SDF2 is the stromal cell-derived factor 2-like protein of Arabidopsis thaliana. The target sequence, which may cover only one domain, was: VEITYGSAIKLMHEKTKFRLHSHDVPYGSGSGQQSVTGFPGVVDSNSYWIVKPVPGTTEKQGDAVKSGATIRLQHMKTRKWLHSHLHASPISGNLEVSCFGDDTNSDTGDHWKLIIEGSGKTWKQDQRVRLQHIDTSGYLHSHDKKYQRIAGGQQEVCGIREKKADNIWLAAEGVYLPLNE

The site lay almost entirely in loops, and the binder was an antibody Fv with this starting sequence: VH: EVQLVESGGDLVQPGRSLRLSCAASGFNFSSYWMSWVRQAPGKGLEWVANIKQEGSIKYYPDSVKGRFTISRDNAKNSLYLQMNSLRVEDTALYYCARESELDYGMDVWGQGTLVTVSS VL: DVLMTQSPLSLPVTPGEPASISCRSSQSIVHSEGYTYLEWYLQKPGQSPQLLIMRVSYRFSGVPDRFSGSGSGTDFTLKISRVEAEDVGVYYCMQGTHWPYTFGQGTKVEIK

Backbone model:
């Protein structure tokens, strides 16, 4: 199934099977922006991300997302954009990944390059991809480091500049909008 | 604005019951663990209960276990503390506070509601 | 229960000078995952407590950088590099590693 602009998808971390998650709980350190974590459950309304083009480009709803495209990911429930910057992540001290902005407020910290592993030309469901942050060059990353004080068990999500197995994500569950003819 | 407002504190006799309420506003209440912390007059802080986001897990210290029950109503953005079999040593200002699942402490506190247990 | 012991309990300070508060736990508060859930709170006169420091050394958002935390295992310290008049109040350490959460007795910081 093709991933198209406008699709609302869950992003599953390949190694741990945790899904990229956010909700209206800010980090206590770093930027203080809305937190982004890996969530262990499959049924989670806070794991949907809407695939959007960068402002000022010609891509529209239903267009396929090409390998190497720069995209934004909007958190469906809070309308904030997946974001990164130079603040330190809470557990590992890597690049902080957060949610920032709103429907009308987005900046270049929301821009991610889609990198398809292998020879695919367009983004498809269950395809192995990386998301590289444009401004910091950090890859969207997760690992088995968990927030554990309050029995949550959610994993840290961060940015790391080195390519690693733990930067591989798959488009899993979602509402995939039909491909334009 | 993020805000917690406690109510229900009163003067009561030993052995009686009292129910405290905490009204939350300005944030997504259902996304946070919530706590009650008390402070006896002129004394330090004592944590007395917390409750998970959907209410399935609750913790208490031995000093109140079996007598106090924390509960929440996420539809009403409200936290409650039912205090039974009250004792003089339960006299305190009772704060509600929110806790984050992200390993940081109690970042927002209410102003407290005073409970006095005296014959 | 983990006993948290603060010293000193009363700390008169001169504005502009450094201040240091010690907190000791009766047992290790290092969690099995290696994190230490040691927090510092300030209660200014007539106010509710406010969070200053998380996980030993991480300042909560908006807390001035004159506040710093350090320590490991059972011994922890809060430092104020240059005390200001607005820093007066009672400082509490708290451990969140073991149930139940427990606070230190408090350290009252006041201007000489």
């Amino acid at each position: 199934v093709e991933i198209t602009y406008g699709s609302a998808i869950k992003l599953m971390h390949e190694k741990t099977k945790f899904r990229l998650h956010s909700h209206d709980v800010p980090y206590g350190s770093g930027s203080g922006q809305q937190s982004v974590t890996g969530f262990p459950g499959v049924v989670d309304s806070n794991s949907y991300w809407i695939v959007k083009p960068v402002p000022g480009t010609t891509e529209k709803q239903g267009d396929a997302v090409k390998s190497g495209a720069t995209i934004r990911l909007q958190h469906m429930k809070t309308r904030k954009w997946l974001h990164s910057h130079l603040h330190a992540s809470p557990i590992s001290g890597n690049l902080e990944v957060s949610c920032f902005g709103d429907d009308t407020n987005s900046d270049t910290g929301d821009h991610w390059k889609l990198i398809i592993e292998g020879s695919g030309k367009t983004w498809k469901q269950d395809q192995r991809v990386r998301l590289q942050h444009i401004d910091t060059s950090g890859y969207l990353h997760s690992h088995d480091k968990k927030y554990q004080r309050i029995a949550g068990g959610q994993q840290e999500v961060c940015g790391i500049r080195e390519k690693k197995a733990d930067n591989i994500w798959l488009a899993a569950e979602g509402v995939y909008l039909p491909l334009n003819e | 604005e993020v805000q917690l407002v406690e109510s229900g504190g009163d003067l009561v006799q030993p052995g009686r019951s009292l129910r405290l309420s905490c009204a939350a506003s300005g944030f997504n209440f259902s996304s946070y663990w919530m706590s009650w912390v008390r402070q006896a007059p002129g004394k330090g802080l004592e944590w007395v209960a917390n409750i998970k986001q959907e209410g399935s897990i609750k913790y208490y210290p031995d000093s109140v276990k079996g007598r106090f029950t924390i509960s929440r109503d996420n539809a009403k953005n409200s936290l409650y503390l039912q205090m039974n079999s009250l004792r003089v040593e339960d006299t305190a200002l009772y704060y509600c506070a929110r806790e984050s699942e992200l390993d940081y402490g109690m970042d927002v506190w209410g102003q407290g509601t005073l409970v006095t247990v005296s014959s | 229960d983990v006993l948290m012991t603060q010293s000193p309990l009363s700390l008169p300070v001169t504005p502009g000078e450094p201040a240091s508060i010690s907190c000791r736990s009766s047992q290790s508060i290092v969690h099995s995952e290696g994190y230490t859930y040691l927090e510092w709170y300030l209660q200014k006169p007539g106010q509710s407590p406010q969070l200053l420091i998380m996980r030993v050394s991480y300042r909560f958002s908006g807390v001035p950088d004159r506040f710093s935390g350090s320590g490991s295992g059972t011994d922890f310290t809060l430092k104020i590099s240059r005390v200001e008049a607005e820093d007066v109040g009672v400082y509490y350490c708290m451990q969140g590693t073991h149930w139940p959460y427990t606070f230190g007795q408090g350290t009252k910081v006041e201007i000489k």

Binder residues are marked HC (heavy chain) or LC (light chain), and unmarked residues belong to SDF2. Numbering is sequential along each chain and follows no antibody scheme. Every structure and binding effect described here was computed rather than measured.

The starting design met three stretches of SDF2: H23 to S35, P90 and I91, and Y147 to Q154. CDR-H3 bridged the first and last, CDR-L1 and CDR-L2 reached the middle one, and LC E39 formed a salt bridge with R149. Each variant was built on and compared with the baseline, the best design up to that point.

LC M54H replaced a framework methionine that rested against G28 and S29. The variant was predicted to bind more weakly than the baseline. It could not be placed reliably on the target, so its contacts were unknown. The shorter, more polar histidine may have covered this loop less well.

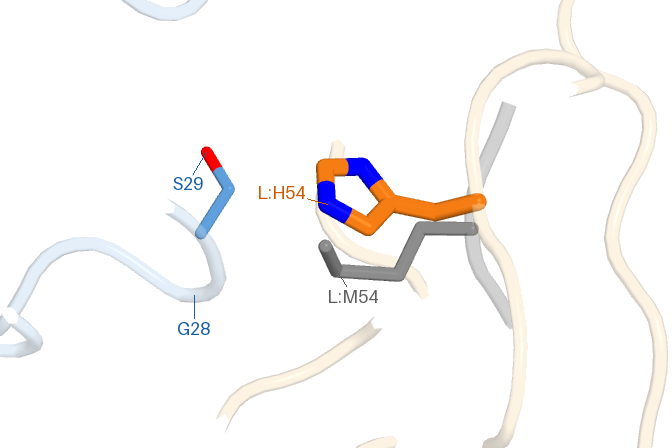
LC M54H with target G28 and S29, showing the old side chain in gray, the new one in orange and target residues in blue. Here and below, any dashes link polar atoms that lie close in one sampled model; the discussion ignores those that don't recur across predictions.

HC E99R reversed the charge of a CDR-H3 residue that touched I150. Frankly, the mutant looked like a large step backward in predicted binding. No dependable structure emerged, but a long, positive side chain would plausibly have been crowded here and repelled by nearby R149.

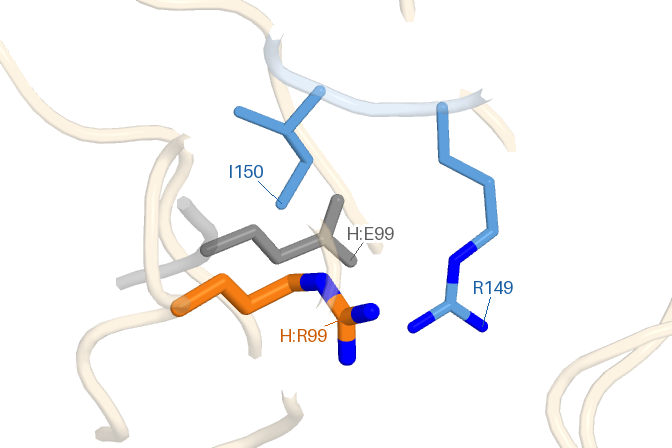
HC E99R with target R149 and I150.

LC M54Y put tyrosine in place of the methionine lying against G28 and S29. As a result, predicted affinity increased, and the mutation entered the baseline. Tyrosine kept that packing and hydrogen-bonded to both the backbone and side chain of S29, while HC S31 gained a hydrogen bond to H23. A large ring tipped with a hydroxyl probably suited these small loop residues, offering more coverage and reach than histidine.

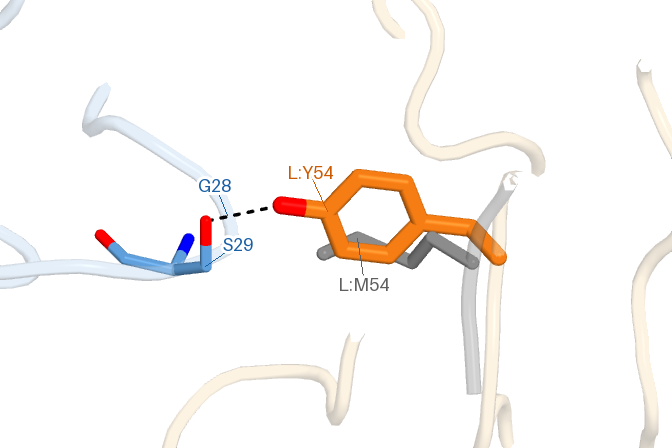
LC M54Y with target G28 and S29.

HC S31R changed the CDR-H1 serine that now touched H23 and hydrogen-bonded to it. With arginine introduced, the computed verdict for binding was severe impairment. The modelled complex was too uncertain to read contacts from, though arginine may simply have been too long for the space beside H23.

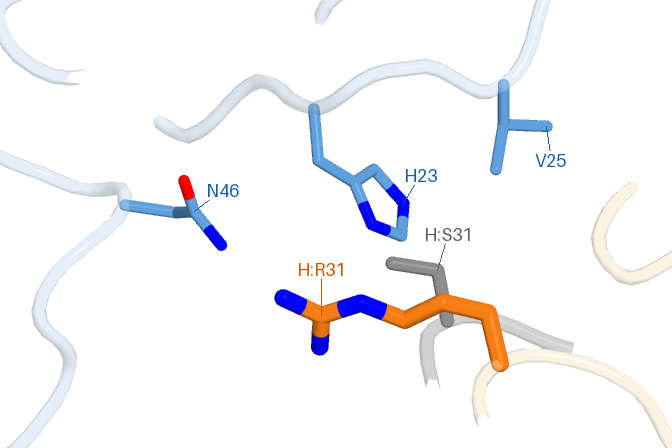
HC S31R with target H23, V25 and N46.

HC Y32H exchanged the neighbouring tyrosine, which leaned on V25, for a smaller ring. The predictions made it a loser by a wide margin. No trustworthy arrangement of the complex was found. Valine offers only a hydrocarbon side chain, and polar histidine was likely a poorer partner for it than the broad face of tyrosine.

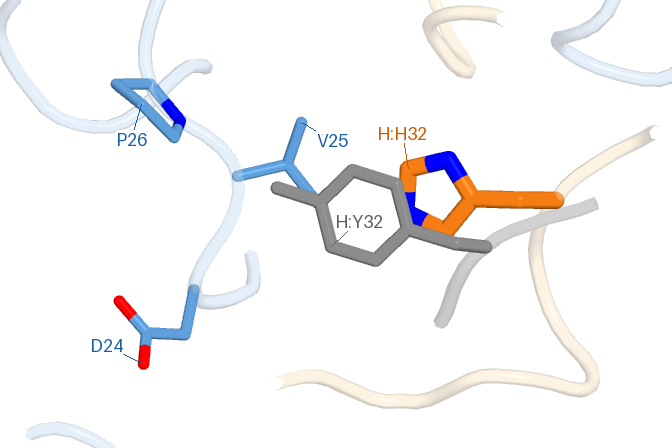
HC Y32H with target D24, V25 and P26.

LC F60H altered the CDR-L2 phenylalanine that covered G28. This variant was expected to show far weaker binding than the baseline, and its position on SDF2 remained unresolved. Glycine leaves its backbone open to a flat, nonpolar ring, a fit that histidine may have reproduced poorly.

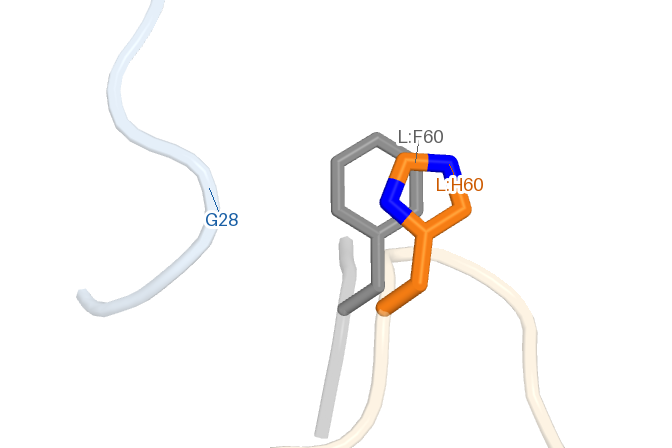
LC F60H with target G28.

LC Y35V shortened a CDR-L1 residue that sat against I91. In the predictions, the mutant looked like a wash, and the baseline kept its tyrosine. Valine made no lasting contact with the target. Elsewhere, HC Y59 reached A151 and LC H31 engaged Q148, while the HC S31 bond to H23 and the LC Y54 packing on S29 disappeared. Either the contact with I91 mattered little, or the gains offset the losses.

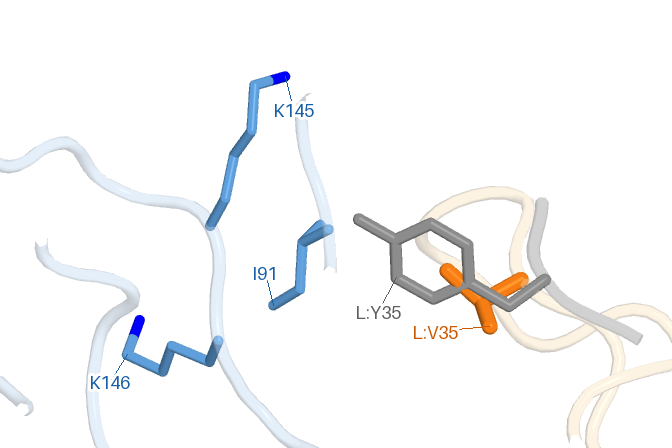
LC Y35V with target I91, K145 and K146.

LC F60N swapped the ring over G28 for a small amide. Predicted affinity probably decreased as a result, and the mutation was left out. Asparagine had no stable hold on SDF2. HC Y104 shifted its hydrogen bonding from the P26 backbone to G28 and S29, and LC Y54 lost its packing on G28 and its bond to the S29 backbone. Together with the histidine variant, this suggested that position 60 preferred a nonpolar surface.

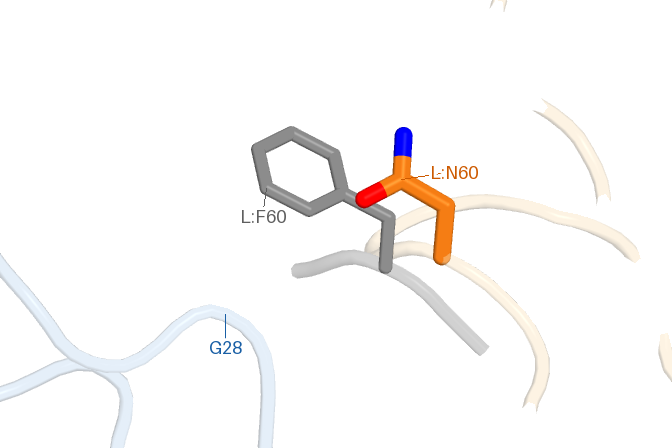
LC F60N with target G28.

HC S31N replaced the serine that contacted H23 with a somewhat larger polar residue. With this mutation in place, the computed verdict was improvement, and it joined LC M54Y in the baseline. Asparagine preserved the hydrogen bond and packing with H23 and also reached V25. A modest, neutral extension apparently fitted where the length or charge of arginine had not.

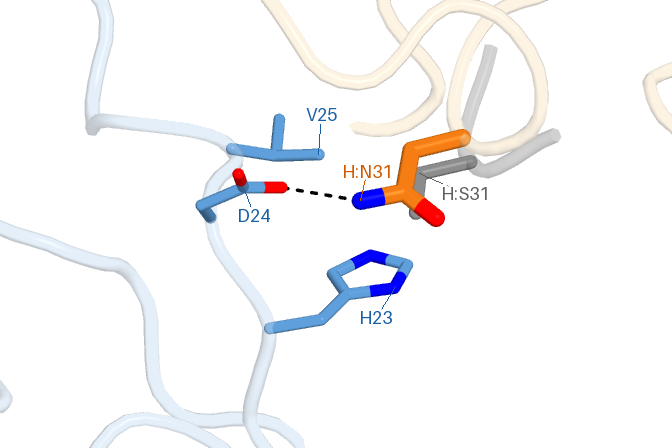
HC S31N with target H23, D24 and V25.

LC Y58V removed a CDR-L2 ring that only grazed S29, P90 and I91. It was best called neutral for predicted binding and was not carried forward. Valine just brushed S29, while HC Y59 picked up A151 and LC W99 picked up I150. The tyrosine had probably been too peripheral to contribute much.

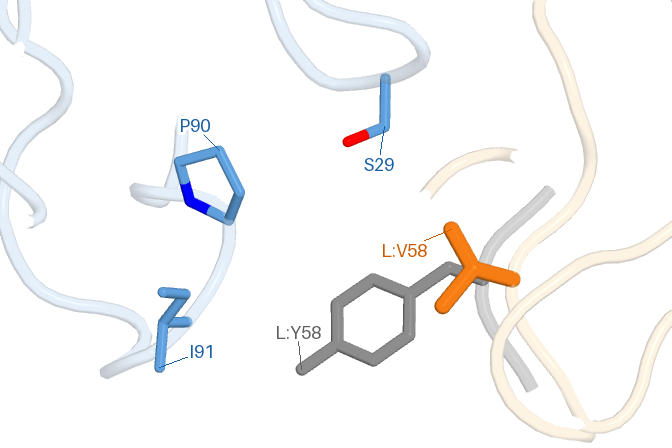
LC Y58V with target S29, P90 and I91.

HC S100H enlarged a CDR-H3 serine that was in marginal contact with V25 and I150. The variant was predicted to bind more strongly than the baseline and took its place. Histidine settled against V25 and hydrogen-bonded to the P26 backbone, likely filling space that serine had left unused.

Its surroundings adjusted too. HC N31 gained a bond to the D24 backbone, and HC Y104 traded the backbone of P26 for those of G28 and S29. HC L102 came away from V25, as did LC Y54 from G28.

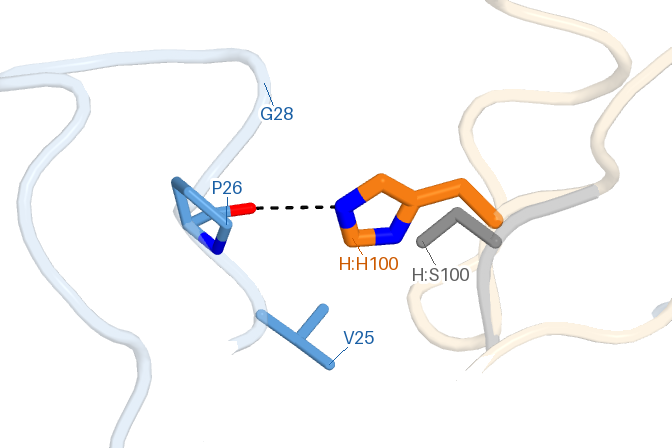
HC S100H with target V25, P26 and G28.

LC S61E added a charge at a CDR-L2 serine that touched G28 and shared a backbone-to-backbone hydrogen bond with it. The mutant looked about even in modelled binding, so serine stayed. Glutamate lost the packing but kept the hydrogen bond. Since that bond needed no side-chain atoms, it may explain why the position tolerated the change.

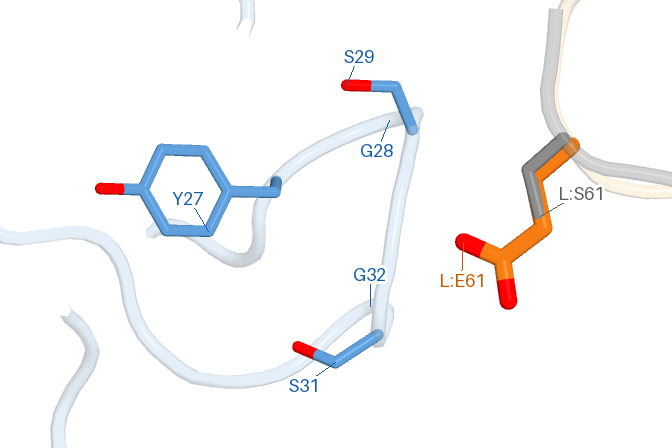
LC S61E with target Y27, G28, S29, S31 and G32.

LC Y54T cut back the framework tyrosine, which by then only skimmed S29. As a result, computed affinity fell, and tyrosine was retained. Threonine made no consistent target contact. HC N31 switched its hydrogen bond from the D24 backbone to H23, and HC W33 and HC K52 bonded to the A151 backbone, but HC H100 lost its packing on V25 and LC Y37 its packing on Q148. The faint direct contact of tyrosine did not explain the drop, though its bulk may have supported the neighbouring binder loops.

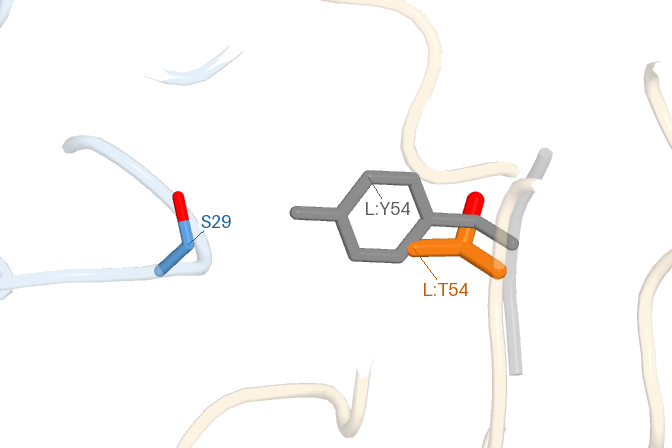
LC Y54T with target S29.

HC Y32V substituted a small, nonpolar side chain for the ring resting on V25. With valine introduced, the predicted verdict was a large impairment, and the baseline stood. The new residue failed to hold contact with SDF2. HC N31 lost its contacts with D24 and V25, and HC E99 lost a salt bridge it had formed with R149. New contacts from HC N31 to H23, HC E101 to V25 and HC Y104 to P90 evidently did not compensate. Since histidine had also fared badly, neither a ring nor hydrophobicity alone seemed sufficient here.

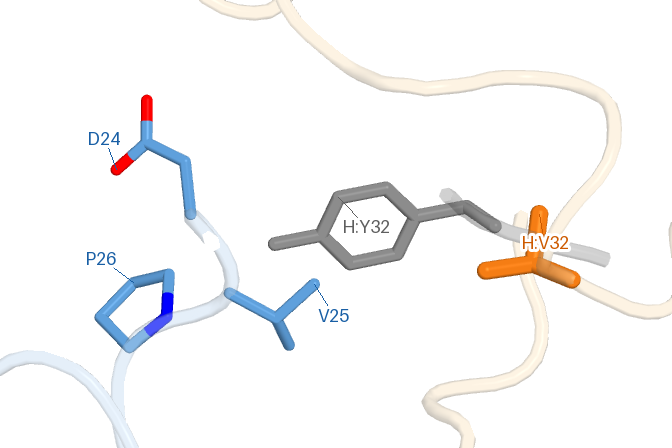
HC Y32V with target D24, V25 and P26.

The best design overall carried LC M54Y, HC S31N and HC S100H. It ranked far above the start in predicted binding, and its interface was modelled with confidence.

Its sequence was: VH: EVQLVESGGDLVQPGRSLRLSCAASGFNFSNYWMSWVRQAPGKGLEWVANIKQEGSIKYYPDSVKGRFTISRDNAKNSLYLQMNSLRVEDTALYYCAREHELDYGMDVWGQGTLVTVSS VL: DVLMTQSPLSLPVTPGEPASISCRSSQSIVHSEGYTYLEWYLQKPGQSPQLLIYRVSYRFSGVPDRFSGSGSGTDFTLKISRVEAEDVGVYYCMQGTHWPYTFGQGTKVEIK

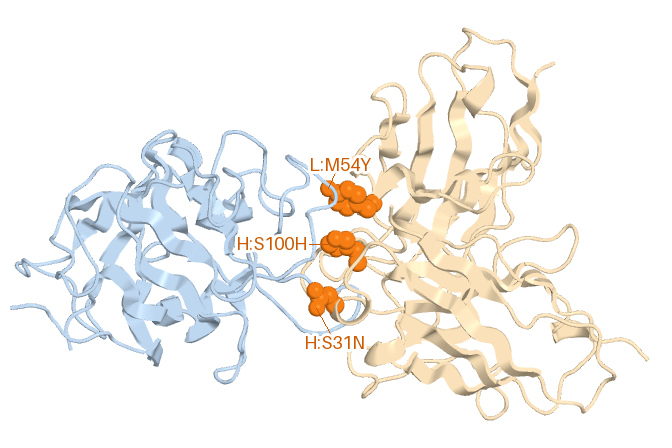
The whole final complex, with SDF2 in pale blue, the binder in pale orange and the side chains that differ from the start as orange spheres.

Taken together, the predictions favored close coverage of the loop from H23 to S29, with hydrogen bonds to its exposed backbone. Around V25, that meant a compact, neutral amide at HC 31, a large aromatic residue at HC 32 and a hydrogen-bonding ring at HC 100. Around G28 and S29, it meant tyrosine at LC 54 and a nonpolar ring at LC 60, alongside HC Y104 and the backbone of LC 61. Across the site, acidic HC E99 and LC E39 paired with R149 and HC W33 covered I150, although only HC 99 was varied among these.

LC 35, LC 58 and LC 61 each accepted a quite different side chain with little predicted effect. The changes to avoid, by the same predictions, were arginine at HC 31 or HC 99 and smaller replacements for the aromatic residues at HC 32, LC 54 and LC 60.